# Shaping a nanobody against a bacterial DUF1801 protein

A tryptophan on a helix is the landmark of this site on a bacterial DUF1801 domain-containing protein. Around it lie nonpolar side chains, several acidic residues and a loop carrying an arginine.

Target sequence: MSDWRALSDALVHVIRRALPEAREEVKWKAPSFAVDGRHLVTLMRPKNGGARVVFHRGVDASDTKTGQRLLPDADRLVWATDQRAHVAFGTVAEVEEAAGWLEALCRDWVAALNQRGTDT

Starting nanobody: EVQLVESGGGLVQPGGSLRLSCAASGFAFSFYRMSWVRQAPGKGLEWVATISSRSDTIDYVDSVKGRFTISRDNAKKSLYLQMNSLRAEDTAVYYCAKLEPFGTRIGSRGQGTLVTVSS

Numbering runs sequentially along each chain, without an antibody scheme. All structures and effects here are model predictions, untested by experiment.

At the start, the binder's CDR1 covers target Trp101 and its neighbors, CDR2 meets the target loop at Asp75 and Arg76, and CDR3 reaches target Leu71 and Ala104. Each step mutates the baseline, meaning the best binder so far.

## 1. Phe31→Glu

The binder bearing Phe31→Glu is predicted to stick less well than the baseline. In CDR1, Phe31 nestles among target Arg76, Phe89, Glu94, Ala98 and Trp101. The variant has no reliable pose, but a carboxylate probably suits this largely nonpolar pocket poorly.

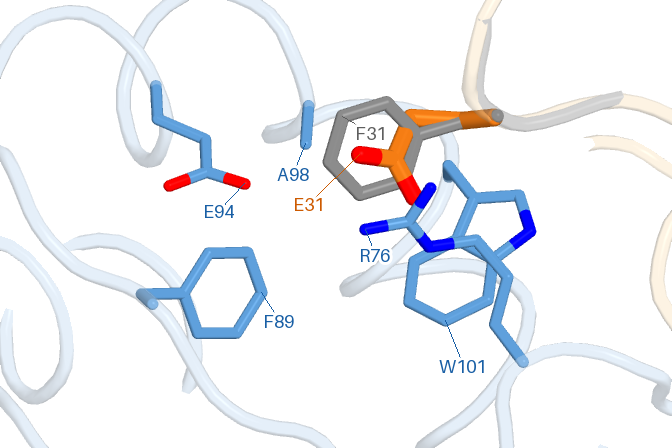
Phe31→Glu laid onto the earlier pose, with the old side chain gray, the new one orange, and target Arg76, Phe89, Glu94, Ala98 and Trp101 blue. Only one of the repeated predictions is pictured each time, with dashes for its possible hydrogen bonds; some don't hold up in repeat predictions, and the text doesn't count them.

## 2. Arg33→Asp

Arg33→Asp seems unfavorable to predicted binding. Arg33, in CDR1, lies against target Asp73 and Asp75 and hydrogen-bonds to the Asp73 backbone. No clear pose emerges, though repulsion from those two aspartates is a likely cause.

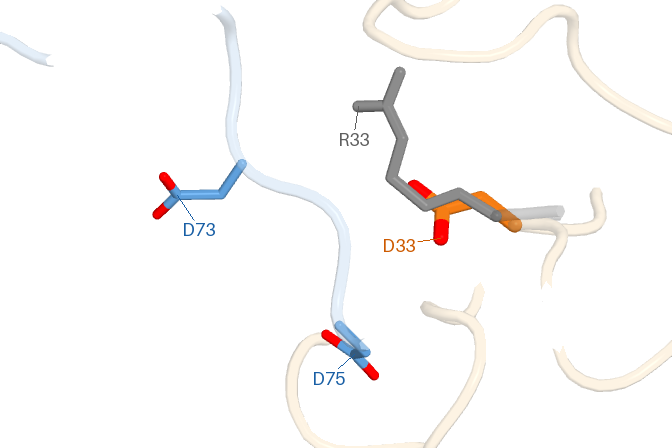
Arg33→Asp beside target Asp73 and Asp75.

## 3. Ser52→Gly/Ser53→Thr/Pro101→Leu

The computed verdict on Ser52→Gly/Ser53→Thr/Pro101→Leu is detrimental. Both CDR2 serines contact target Asp75, Ser53 through hydrogen bonds, while binder Pro101 in CDR3 rests on target Trp101 and Ala104. With three mutations and an uncertain pose, the cause stays open.

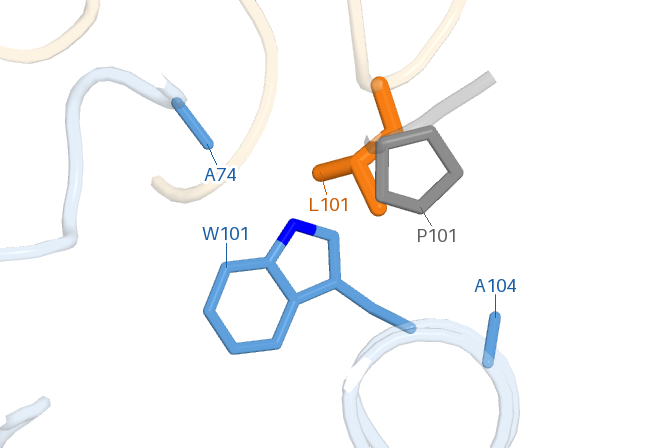
Pro101→Leu with target Ala74, Trp101 and Ala104.

## 4. Tyr32→Phe

Tyr32→Phe is predicted to be affinity-reducing. Tyr32 in CDR1 leans on target Trp101. Only its hydroxyl is removed, which suggests a useful polar role, although the variant cannot be placed well enough to check.

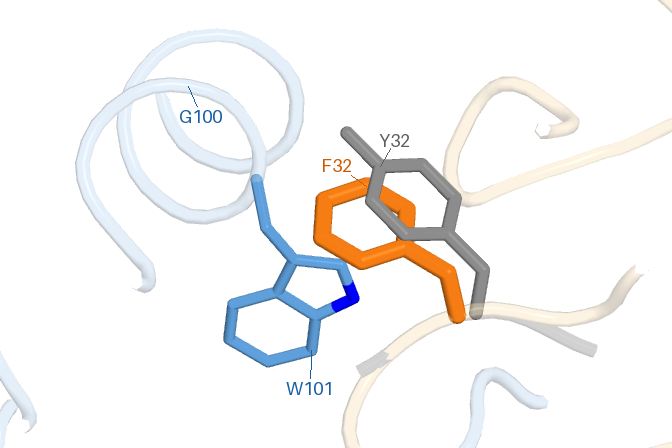
Tyr32→Phe next to target Gly100 and Trp101.

## 5. Ala28→Arg/Tyr32→Trp/Gly103→Tyr

With Ala28→Arg/Tyr32→Trp/Gly103→Tyr, the binder is expected to hold less well than the baseline. Binder Ala28 sits against target Glu97 and Ala98, Tyr32 meets target Trp101, and Gly103 grazes target Asp73. All three grow, so crowding is plausible, but there is no dependable pose to show it.

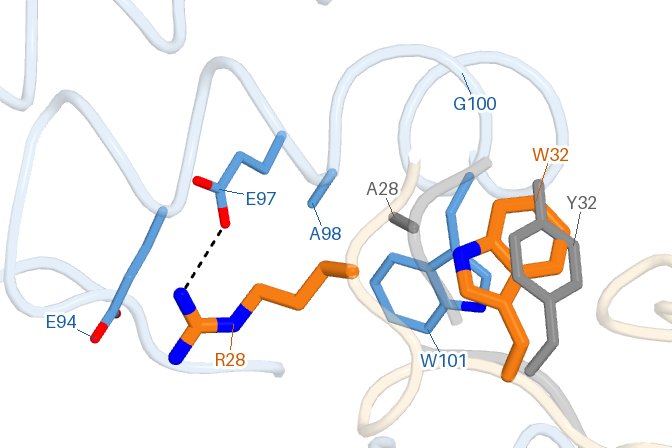
Tyr32→Trp and Ala28→Arg near target Glu97, Ala98 and Trp101.

## 6. Phe102→His

Phe102→His appears highly favorable to modelled binding and enters the baseline. In CDR3, Phe102 contacts target Leu71, Pro72 and Asp108, whereas histidine keeps only Leu71. A smaller, polar ring may be more comfortable beside that aspartate, but the contacts alone do not explain so large a gain.

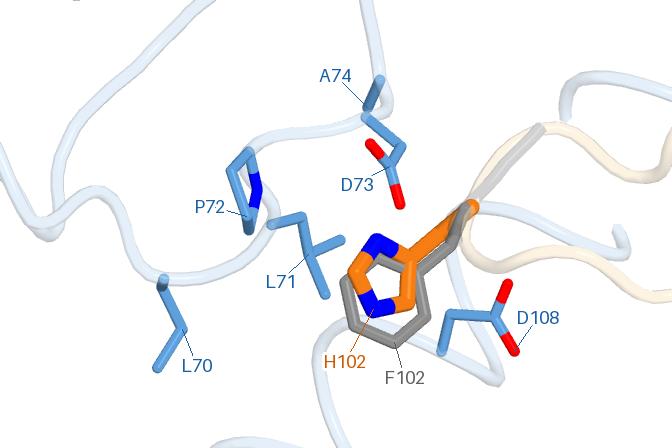
Phe102→His among target Leu71, Pro72, Asp73 and Asp108.

## 7. His102→Tyr

For His102→Tyr, the predicted verdict is strongly detrimental. Histidine rests on target Leu71, while the tyrosine variant finds no convincing pose. Together with the phenylalanine result, this suggests that a larger, six-membered ring fits poorly here.

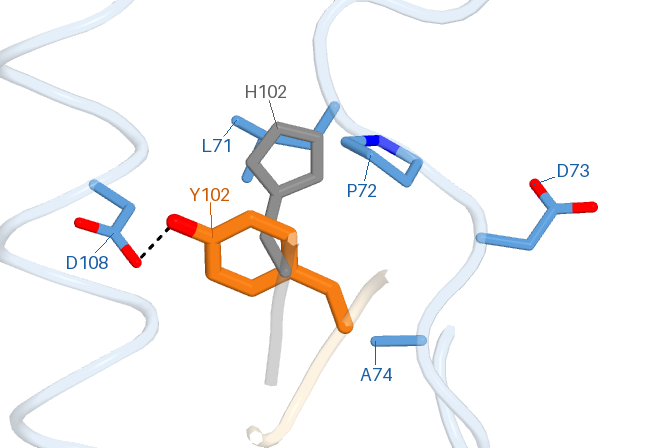
His102→Tyr with target Leu71, Pro72 and Asp108.

## 8. Phe31→Ile/Arg33→Tyr/Pro101→Tyr

Phe31→Ile/Arg33→Tyr/Pro101→Tyr sharply reduces computed affinity. In the baseline, Phe31 fills its pocket, Arg33 meets target Asp73 and Asp75, and Pro101 covers target Trp101, Ala104 and Leu105. Three contact points change together and the pose is unresolved, so none can be singled out.

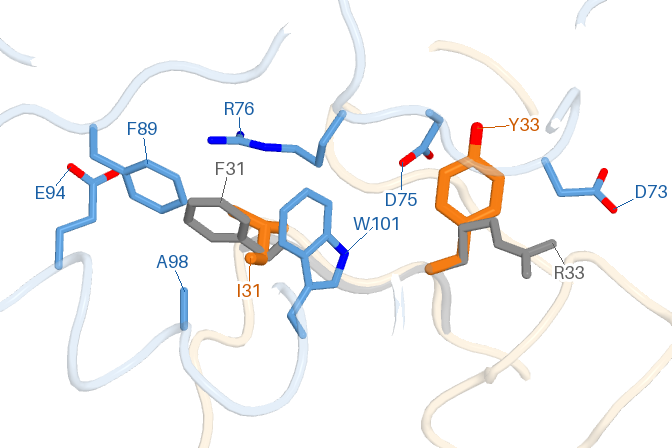
Phe31→Ile and Arg33→Tyr laid onto the earlier pose, with target Asp73, Asp75, Phe89 and Trp101.

## 9. Arg54→Phe

The binder bearing Arg54→Phe is predicted to stick about as well as the baseline, which keeps arginine. This CDR2 residue hydrogen-bonds to the target Asp75 backbone but lies against the like-charged target Arg76. Phenylalanine retains only the Arg76 packing, so the lost bond and the relieved repulsion may cancel.

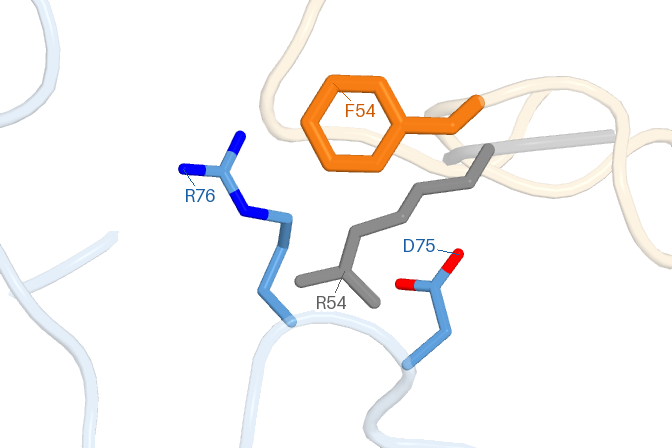
Arg54→Phe beside target Asp75 and Arg76.

## 10. Gly103→Asn

Placed in the baseline, Gly103→Asn looks very unfavorable to predicted binding. The CDR3 glycine brushes target Asp73, while asparagine makes no lasting contact. A salt bridge from binder Lys77 to target Glu97 also disappears. Perhaps a side chain here distorts the loop and shifts the binder.

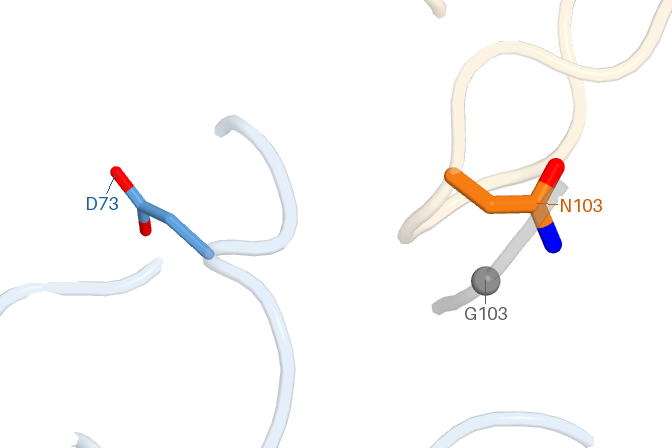
Gly103→Asn near target Asp73.

## 11. Phe27→Ile/Arg33→Gln/Glu100→Lys

The modelled verdict on Phe27→Ile/Arg33→Gln/Glu100→Lys is detrimental. Binder Gln33 preserves the hydrogen bond to the target Asp73 backbone and the contact with Asp75, but loses the positive charge and the packing against Asp73. Binder positions 27 and 100 lose faint contacts with target Glu97 and Ala104, respectively. Any of these could contribute.

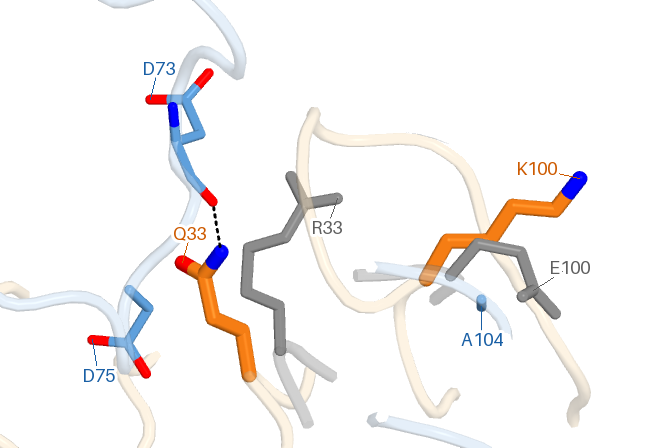
Arg33→Gln and Glu100→Lys with target Asp73, Asp75 and Ala104.

## 12. Ser30→Gly/Arg54→Ser/Gly103→Ser

Ser30→Gly/Arg54→Ser/Gly103→Ser is predicted to be strongly affinity-reducing. The original residues all face the target loop from Asp73 to Arg76, Ser30 and Gly103 only lightly. No trustworthy pose results. Step 10 makes the loss of Gly103 a suspect, though it is not isolated here.

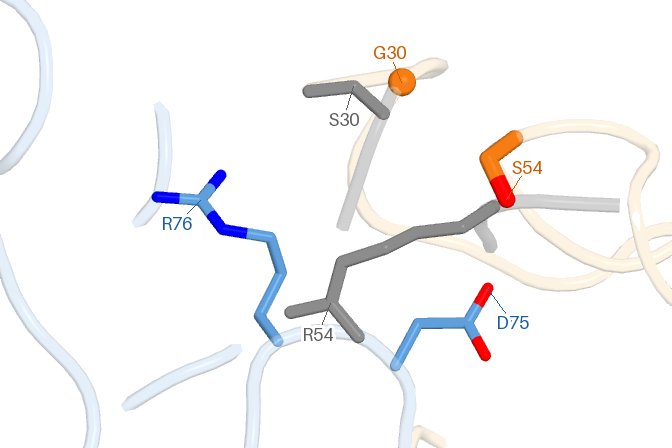
Arg54→Ser and Ser30→Gly beside target Asp75 and Arg76.

## 13. Ser52→Asn

The binder bearing Ser52→Asn is expected to stick less well than the baseline. Either residue only skims target Asp75, but the neighboring binder Ser53 loses its packing against target Arg76. The larger side chain may nudge CDR2 out of position.

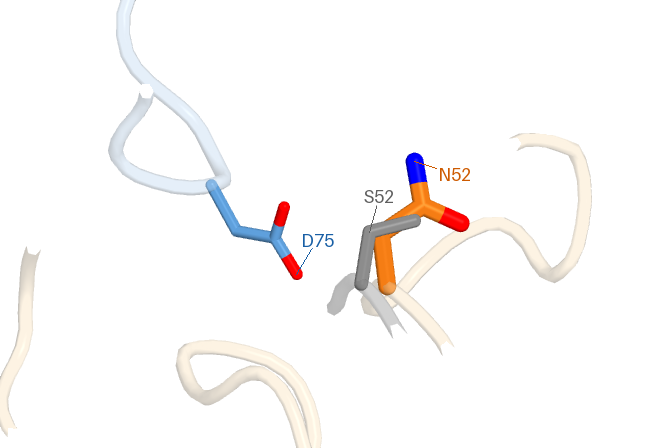
Ser52→Asn next to target Asp75.

## 14. Phe27→Ile/Phe31→Pro/Gly103→Tyr

Phe27→Ile/Phe31→Pro/Gly103→Tyr seems highly unfavorable to computed binding. Binder Pro31 still meets target Ala98 and Trp101 but no longer reaches Arg76, Phe89 or Glu94. Binder Ile27 has no stable contact, and Tyr103 only grazes target Asp73.

Elsewhere, binder Ser30 gains a hydrogen bond to target Glu97, while Ala28 leaves target Ala98 and the Lys77 salt bridge breaks. An underfilled pocket probably contributes, as may the loss of glycine.

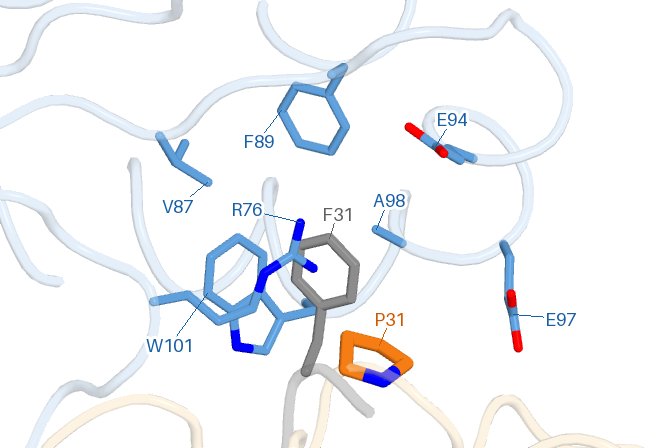
Phe31→Pro among target Arg76, Phe89, Glu94, Ala98 and Trp101.

## 15. Ala28→Ser/Arg33→Lys/Pro101→Met

The predicted verdict on Ala28→Ser/Arg33→Lys/Pro101→Met is beneficial, and all three join the baseline. Ser28 stays against target Ala98 and adds hydrogen bonds to the backbone of target Glu97 and Trp101. Lys33 keeps a positive charge by target Asp75 but gives up Asp73. Binder Met101 covers the same nonpolar patch as proline, perhaps more snugly.

Binder Ser30 and Ser53 gain hydrogen bonds to target Glu97 and Arg76, respectively, and Ser53 shifts its packing from Arg76 to Asp75. Binder Tyr32 loses a hydrogen bond to the target Trp101 backbone. The credit belongs to the combination.

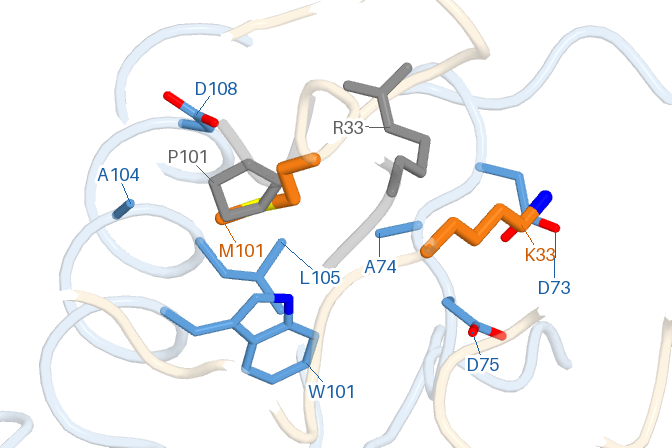
Pro101→Met and Arg33→Lys with target Asp73, Asp75, Trp101, Ala104 and Leu105.

## 16. Ser28→Phe/Phe29→Leu/Phe31→Asp

Ser28→Phe/Phe29→Leu/Phe31→Asp greatly reduces predicted affinity. It removes the hydrogen-bonding hydroxyl of binder Ser28 and swaps the pocket-filling Phe31 for an acid, while Phe29 has only a marginal contact with target Glu97 to lose. The pose is uncertain, but the result echoes step 1.

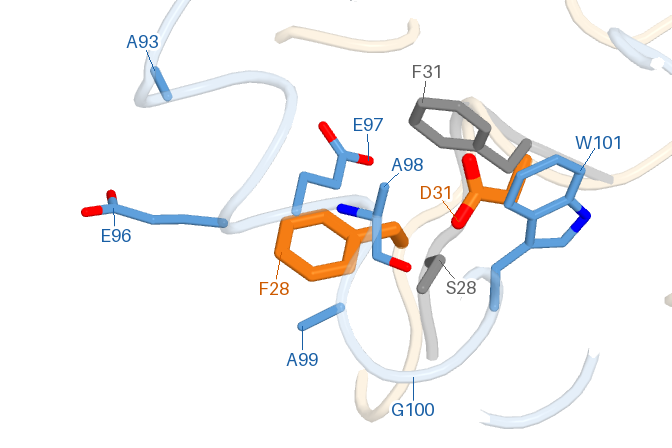
Phe31→Asp and Ser28→Phe laid onto the earlier pose, near target Glu97, Ala98 and Trp101.

## 17. Ser30→Arg/Met101→Asp/Gly103→Ala

With Ser30→Arg/Met101→Asp/Gly103→Ala, the binder is predicted to stick far less well than the baseline. Binder Arg30 gains a salt bridge to target Glu97, but binder Asp101 abandons the nonpolar patch and sits near the like-charged target Asp108. Ala103 loses the backbone hydrogen bond that glycine makes to target Asp73 in this baseline.

Binder Ser28 also loosens, and Phe31 loses target Phe89. The new salt bridge apparently cannot make up for these losses.

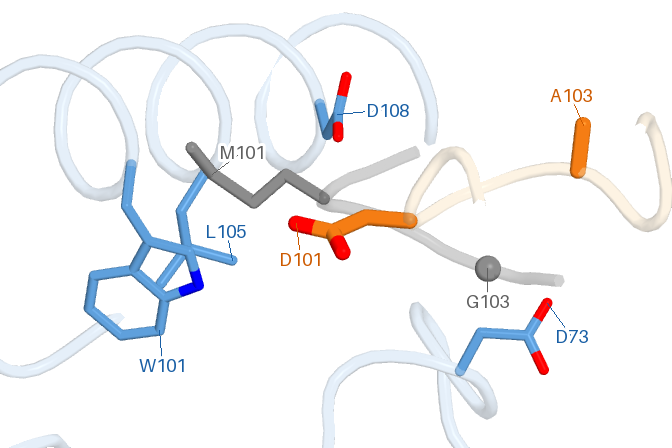
Met101→Asp and Gly103→Ala, with the old binder laid onto the new pose, beside target Asp73, Trp101, Leu105 and Asp108.

## 18. Ser28→Val/Phe29→Tyr/His102→Met

Ser28→Val/Phe29→Tyr/His102→Met appears very unfavorable to modelled binding. In this baseline, binder His102 lies against target Leu71 and Pro72 and hydrogen-bonds to Asp108 and the Pro72 backbone. Methionine lacks those hydrogen-bond donors, and valine lacks the Ser28 hydroxyl. Either loss could matter, but no firm pose is available to confirm it.

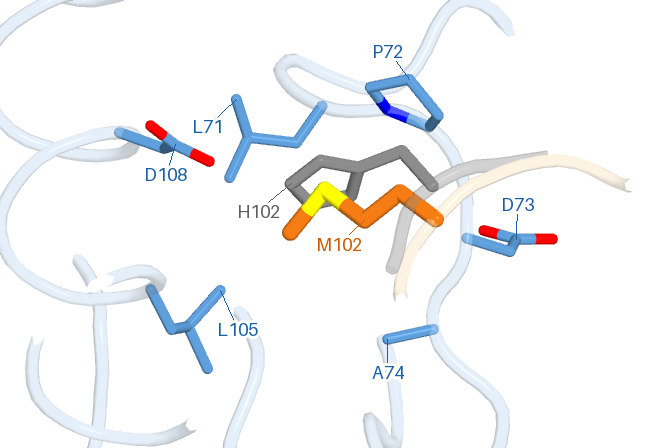
His102→Met among target Leu71, Pro72, Leu105 and Asp108.

## 19. Phe31→Tyr/Met101→Gly/Gly107→Tyr

The computed verdict on Phe31→Tyr/Met101→Gly/Gly107→Tyr is strongly detrimental. Tyr31 would bring a hydroxyl into the pocket, and glycine at binder position 101 leaves no side chain to cover target Trp101, Ala104 and Leu105. Binder Gly107 has no persistent target contact to begin with. Without a settled pose, these explanations remain tentative.

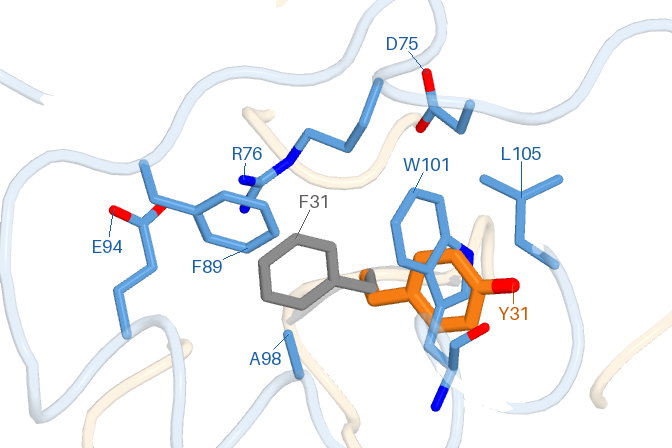
Phe31→Tyr laid onto the earlier pose, with target Arg76, Phe89, Glu94, Ala98 and Trp101.

## What this target wants from a binder

The best design carries Ala28→Ser/Arg33→Lys/Pro101→Met/Phe102→His, from steps 6 and 15. It is predicted to bind far better than the starting nanobody, with moderate confidence in the modelled interface.

Final sequence: EVQLVESGGGLVQPGGSLRLSCAASGFSFSFYKMSWVRQAPGKGLEWVATISSRSDTIDYVDSVKGRFTISRDNAKKSLYLQMNSLRAEDTAVYYCAKLEMHGTRIGSRGQGTLVTVSS

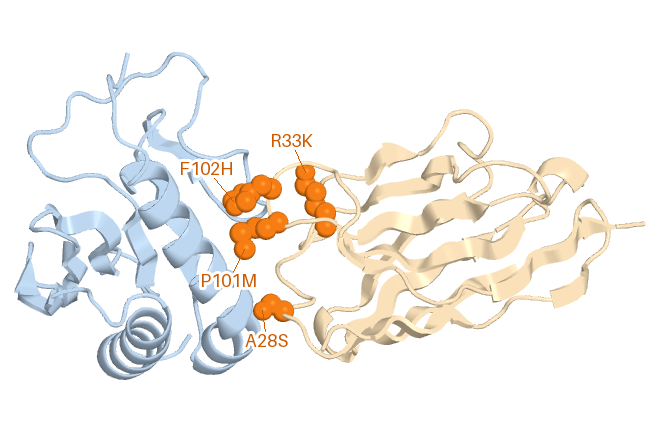
The final complex, with the target pale blue, the binder pale orange and the side chains that differ from the start as orange spheres.

The predictions favor nonpolar contacts around target Trp101. Binder Phe31 fills the pocket reaching to target Phe89, Tyr32 lies against the tryptophan, and Met101 covers it along with target Ala104 and Leu105.

Around that core, they favor polar side chains on the binder. Histidine at 102, facing target Pro72 and Asp108, is the only gain traced to a single mutation. Position 33 suits a positive charge beside target Asp75. Serines at 28 and 53 supply hydrogen bonds, while Ser52 and Gly103 seem best left small. Position 54 accepts either arginine or phenylalanine. Ser28, Lys33 and Met101 are supported only as a group.

The predictions argue against acids at binder positions 31 and 33, and probably 101. They also disfavor phenylalanine at 32, phenylalanine or tyrosine at 102, and replacing Gly103, although only asparagine is tested alone there.